Side-chain substitutions in a nanobody against a YlxR domain protein

The target is a YlxR domain-containing protein from a Poribacteria bacterium, possibly just one domain of it. Its site pairs a strand with a neighboring helical surface.

Target sequence: MKLLKDVIRTCIGCRGKFSQKTLLRFVCQKNETLRIDNRRRLHGRGAYVCRSQPCIQKAFKAPRRINSLLRVQLTNEVIEPFEKVLLQWTEKSAGTTGKKEELS

Starting nanobody: EVQLVESGGGVVQPGGSLRLSCAASGFTVSDSYMYWYRQAAGIERELIAAITSSGRITYVDSVKGRFTISRDNSENTMYLQMNSLRAEDTGLYYCATLQPENEYTLRLYWGQGTLVTVSS

None of these binders has been made or tested, so all structures and binding effects are predictions. Each candidate is built from and compared with the parent sequence, the best design so far. Substitutions are always in the nanobody, whose binding loops are CDR1, CDR2 and CDR3.

Q: Nanobody Tyr33 rests on target Pro81, and nanobody Glu103 forms a salt bridge with target Lys92. What comes of tyrosine 33 to phenylalanine with glutamate 103 to lysine?

A: The candidate underperforms badly in silico, with no reliable binding pose. Repulsion between the lysines may contribute, but neither substitution is isolated.

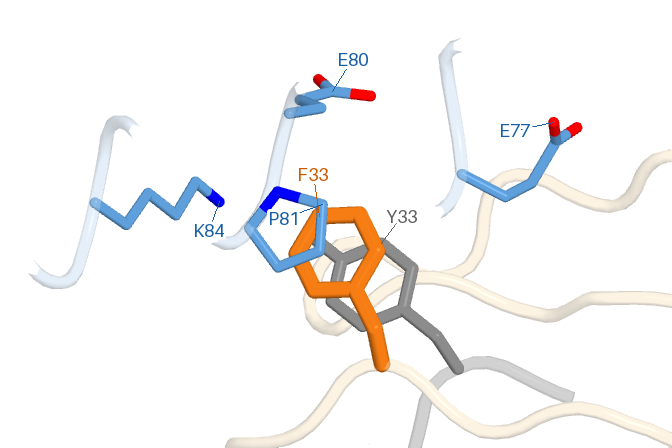
Tyrosine 33 to phenylalanine near target Pro81 and Lys84, with the old side chain gray, the new one orange and target residues blue. These views use one predicted model apiece and draw its polar contacts as dashes; the description keeps to bonds found in a majority of the models.

Q: In CDR3, Thr105 lies against target Arg35 and hydrogen-bonds to it. How does threonine 105 to arginine fare?

A: It falls far below the parent sequence and cannot be placed confidently. Adjacent arginines probably repel.

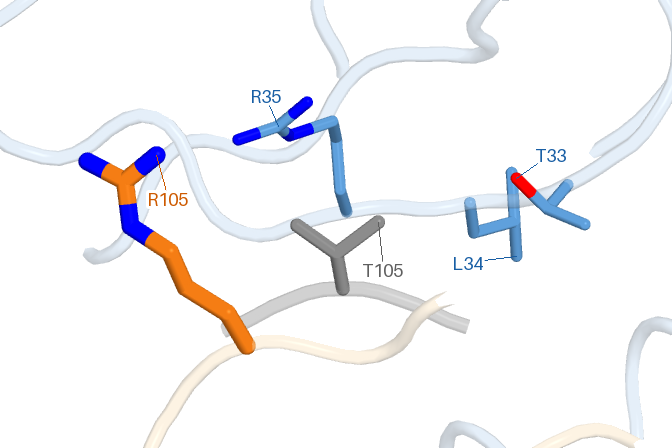
Threonine 105 to arginine beside target Arg35.

Q: Nanobody Tyr104 pairs its backbone with target Ile36 and touches target Ile36 and Trp89. What about tyrosine 104 to glutamate?

A: This underperforms by a wide margin, leaving the pose uncertain. Lost aromatic packing may matter in this sequence, though the contacts do not settle it.

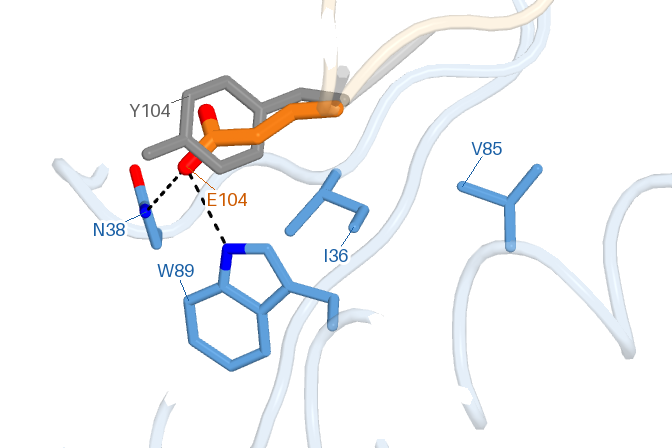
Tyrosine 104 to glutamate near target Ile36 and Trp89.

Q: Nanobody Tyr35 contacts target Glu77 and Val78, while nanobody Leu106 nestles against target Pro81, Phe82 and Val85. What follows tyrosine 35 to methionine with leucine 106 to histidine?

A: The pair underperforms severely, and no dependable complex emerges. Methionine cannot keep tyrosine's hydrogen bond to the target Glu77 backbone, and histidine may be too polar for its hydrophobic patch.

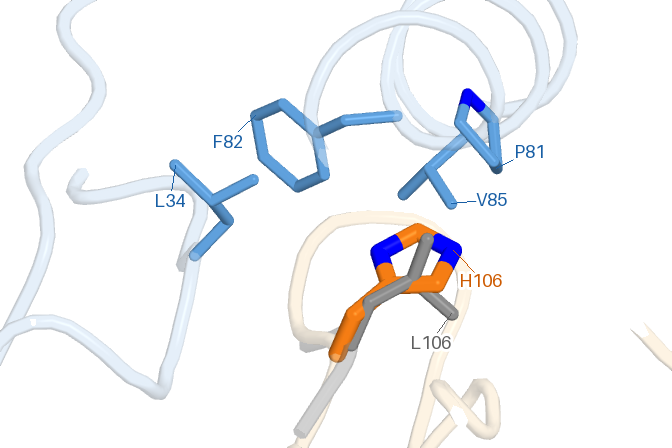
Leucine 106 to histidine, overlaid on the parent pose, near target Pro81, Phe82 and Val85.

Q: How about threonine 105 to aspartate, beside target Arg35, with leucine 106 to isoleucine on that same patch?

A: Performance drops steeply in silico, without a convincing pose. Aspartate's charge looks suitable, so isoleucine's branching near the backbone may fit poorly, or threonine itself may matter.

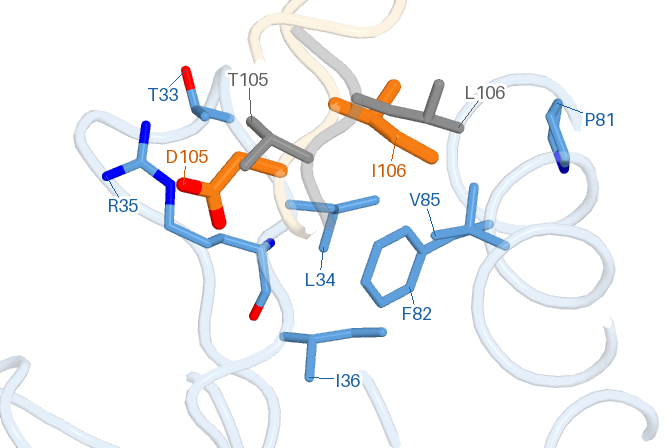
Threonine 105 to aspartate and leucine 106 to isoleucine, overlaid on the parent pose, near target Arg35 and Phe82.

Q: Gln99 in CDR3 makes no lasting target contact. What does glutamine 99 to arginine do?

A: It outperforms in silico and becomes the parent sequence. The contacts do not explain why: the arginine also stays off the target, and target Arg35 loses its salt bridge to nanobody Glu101 and its hydrogen bond to nanobody Thr105.

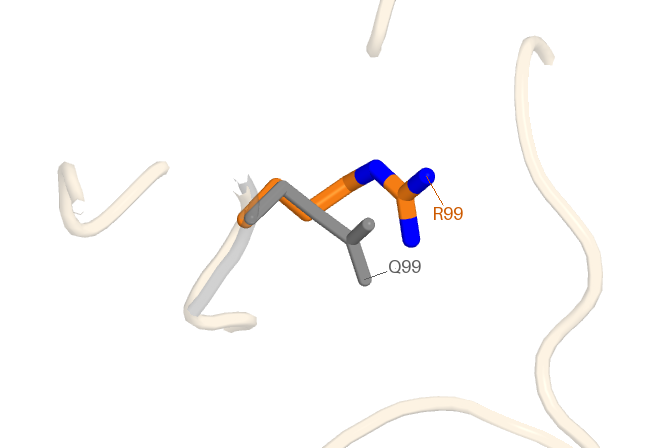
Glutamine 99 to arginine, with no target residue close enough to draw.

Q: Nanobody Arg56 forms a salt bridge with target Glu80, and nanobody Leu106 pairs its backbone with target Leu34. What of arginine 56 to serine with leucine 106 to proline?

A: The candidate greatly underperforms and finds no trustworthy pose. Serine gives up the charge, and proline, lacking an amide hydrogen, probably disrupts the strand pairing.

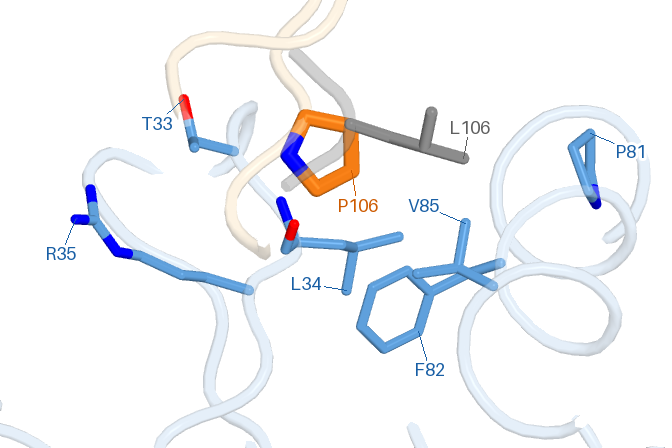
Leucine 106 to proline, overlaid on the parent pose, near target Leu34 and Phe82.

Q: Nanobody Tyr104 sits against target Ile36 and Trp89, and nanobody Arg107 against target Thr33. How does tyrosine 104 to glutamate fare with arginine 107 to lysine?

A: Together they outperform in silico, and both carry forward. Glu104 keeps tyrosine's contacts and adds a hydrogen bond to target Trp89, while Lys107 only grazes target Glu32 and Thr33. Nanobody Glu103 also gains packing against target Lys92. Since the same glutamate fares badly in the starting sequence, its value apparently depends on nanobody Arg99, Lys107 or both.

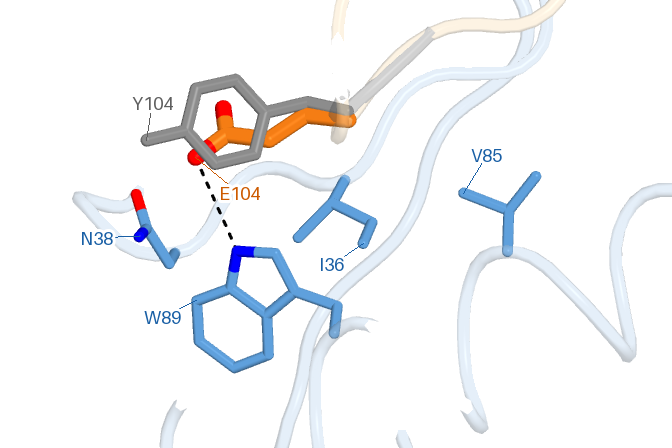
Tyrosine 104 to glutamate beside target Ile36 and Trp89.

Q: Nanobody Tyr33 now hydrogen-bonds to target Lys84, and nanobody Leu108 touches target Glu32 and Val78. What about tyrosine 33 to phenylalanine with leucine 108 to methionine?

A: This underperforms heavily, with the pose unresolved. Both candidates with Phe33 fare badly, hinting that the hydroxyl matters, though each carries another substitution.

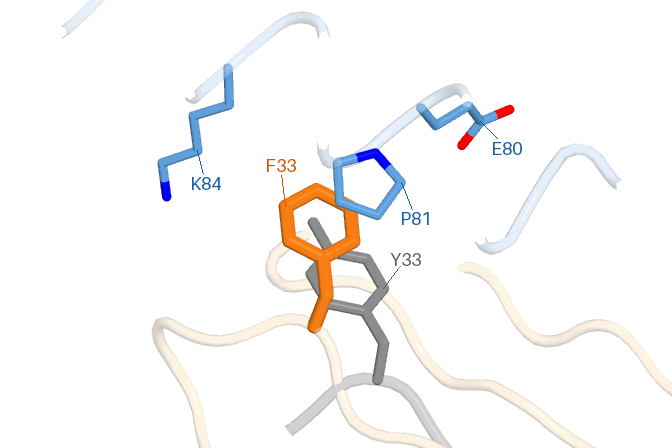
Tyrosine 33 to phenylalanine near target Glu80, Pro81 and Lys84.

Q: Nanobody Thr58 leans on target Glu77, and nanobody Glu104 reaches target Trp89. What follows threonine 58 to glycine with glutamate 104 to aspartate?

A: The candidate trails far behind, lacking a credible pose. Aspartate may be too short to reach the tryptophan, and glycine may loosen CDR2.

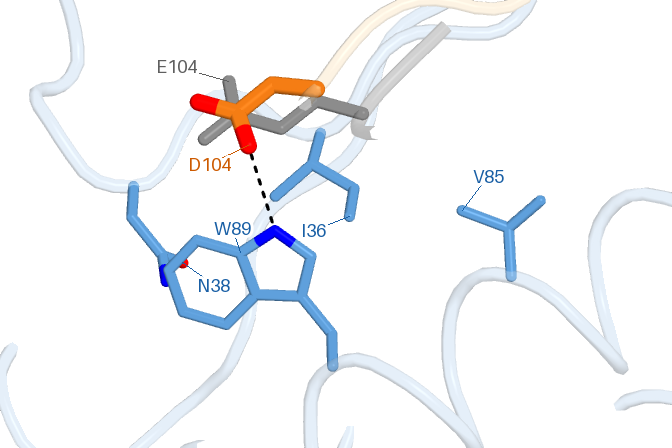
Glutamate 104 to aspartate near target Ile36 and Trp89.

Q: Nanobody Tyr33 and Leu98 both touch target Pro81, and the leucine also meets target Val78. How do tyrosine 33 to isoleucine and leucine 98 to arginine fare?

A: They underperform sharply and cannot be reliably positioned. Burying a charge against nonpolar residues is a plausible cost, as is losing tyrosine's hydrogen bond.

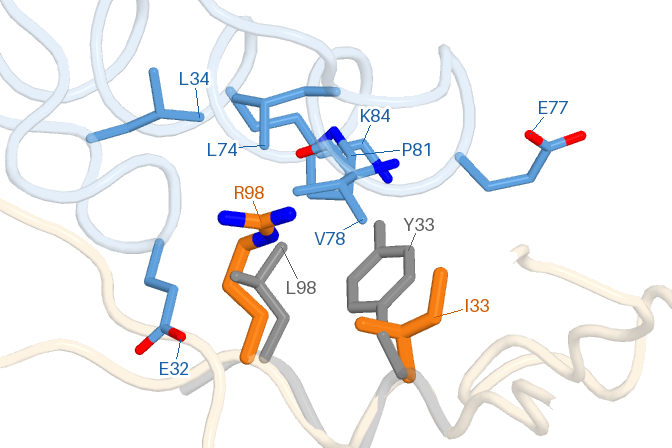
Tyrosine 33 to isoleucine and leucine 98 to arginine, overlaid on the parent pose, near target Val78, Pro81 and Lys84.

Q: What does threonine 58 to histidine do alone, at the contact with target Glu77?

A: It underperforms in silico. Histidine keeps that contact and nanobody Glu101 regains its salt bridge with target Arg35, so the contacts offer no clear cause.

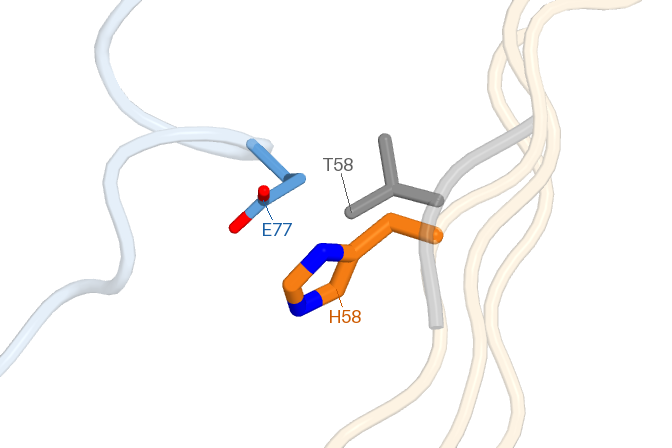
Threonine 58 to histidine beside target Glu77.

Q: Nanobody Arg56 pairs with target Glu80, and nanobody Glu104 with target Trp89. What about arginine 56 to serine with glutamate 104 to tyrosine?

A: The combination underperforms the parent sequence. Serine loses touch with the target, while tyrosine keeps the backbone bond and lies against target Trp89 and Leu103. Target Arg35 recovers its earlier bonds, but losing the salt bridge to target Glu80 and the hydrogen bond to target Trp89 may outweigh that.

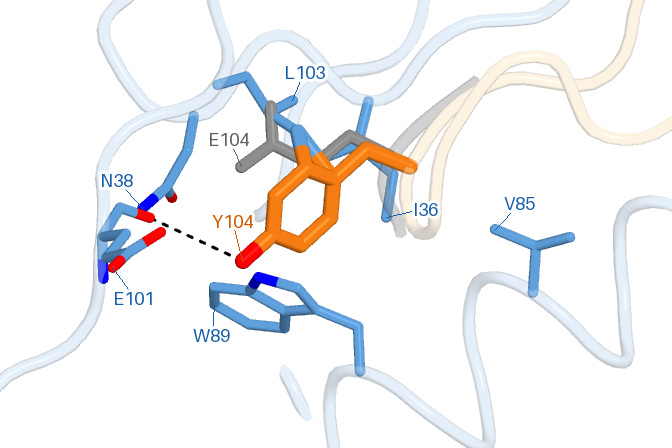
Glutamate 104 to tyrosine near target Ile36, Trp89 and Leu103.

Q: Neither Ser53 in CDR2 nor Glu101 in CDR3 consistently touches the target. What comes of serine 53 to aspartate with glutamate 101 to leucine?

A: This candidate outperforms in silico and takes over as the parent sequence. Asp53 forms a salt bridge with target Lys84, Leu101 makes no stable contact, and nanobody Trp110 loses a hydrogen bond to target Glu32. The charge pair may help, but the substitutions cannot be credited separately.

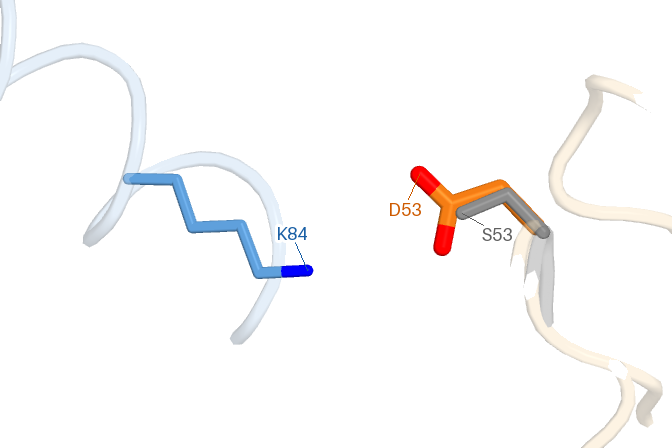
Serine 53 to aspartate beside target Lys84.

Q: Nanobody Tyr35 hydrogen-bonds to the target Glu77 backbone, and nanobody Lys107 brushes target Glu32 and Thr33. How about tyrosine 35 to arginine with lysine 107 to arginine?

A: It underperforms drastically, with no well-defined pose. A flexible, charged side chain may poorly replace the ring against target Val78, and losing Lys107 could also matter.

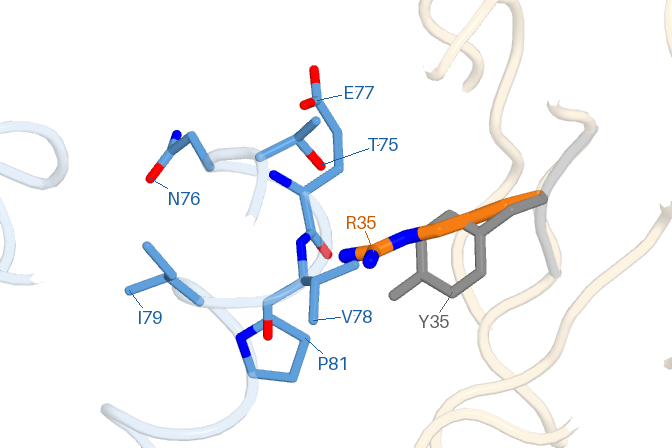
Tyrosine 35 to arginine, overlaid on the parent pose, near target Glu77 and Val78.

Q: Nanobody Glu103 pairs with target Lys92, and nanobody Leu108 meets target Glu32 and Val78. What follows glutamate 103 to isoleucine with leucine 108 to phenylalanine?

A: The candidate roughly ties in silico, so the parent sequence stays. Ile103 trades the salt bridge for contact with target Trp89, and Phe108 keeps leucine's contacts. Gains and losses elsewhere may cancel.

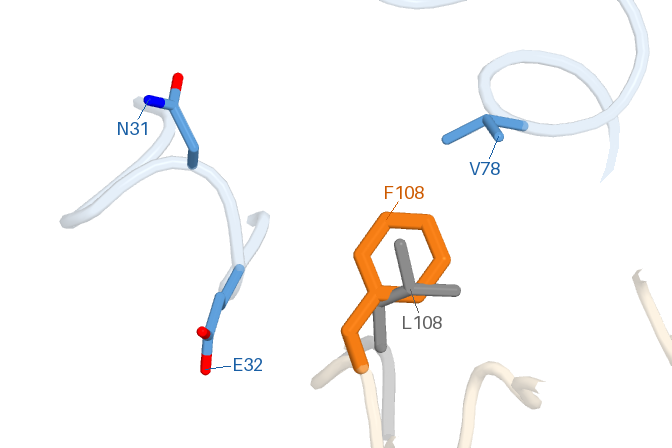
Leucine 108 to phenylalanine near target Glu32 and Val78.

The best design in the series far outperforms the start in silico. It combines serine 53 to aspartate, glutamine 99 to arginine, glutamate 101 to leucine, tyrosine 104 to glutamate and arginine 107 to lysine, and its interface is confidently predicted.

Final nanobody: EVQLVESGGGVVQPGGSLRLSCAASGFTVSDSYMYWYRQAAGIERELIAAITDSGRITYVDSVKGRFTISRDNSENTMYLQMNSLRAEDTGLYYCATLRPLNEETLKLYWGQGTLVTVSS

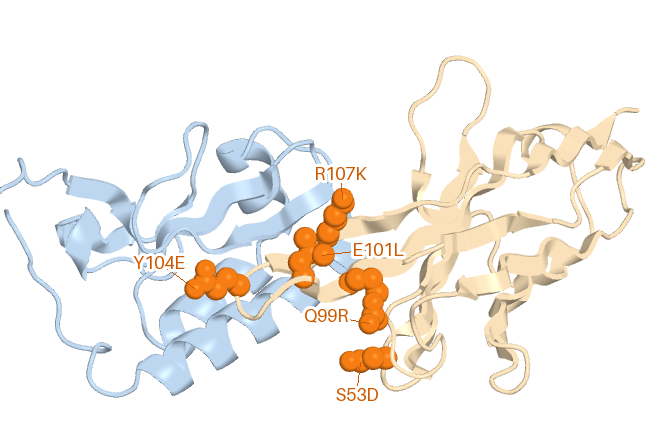
The final complex, with the target pale blue, the nanobody pale orange and side chains that differ from the start as orange spheres.

The predictions favor a CDR3 whose backbone, at positions 104, 106 and 108, pairs with target Ile36, Leu34 and Glu32. Nanobody Leu98 and Leu106 cover the hydrophobic helical face formed by target Val78, Pro81, Phe82 and Val85, while nanobody Tyr33 and Tyr35 supply both packing and hydrogen bonds.

Around that core, the favored design matches charges: nanobody Asp53 faces target Lys84, and nanobody Arg56 faces target Glu80. Nanobody Glu104 suits target Trp89 when accompanied by nanobody Arg99 and Lys107, and positions 103 and 108 tolerate isoleucine and phenylalanine together. The predictions disfavor arginine at 105 and histidine at 58. With less certainty, because those substitutions come in pairs, they also argue against replacing either CDR1 tyrosine or Leu106, charging position 98, or shortening Glu104.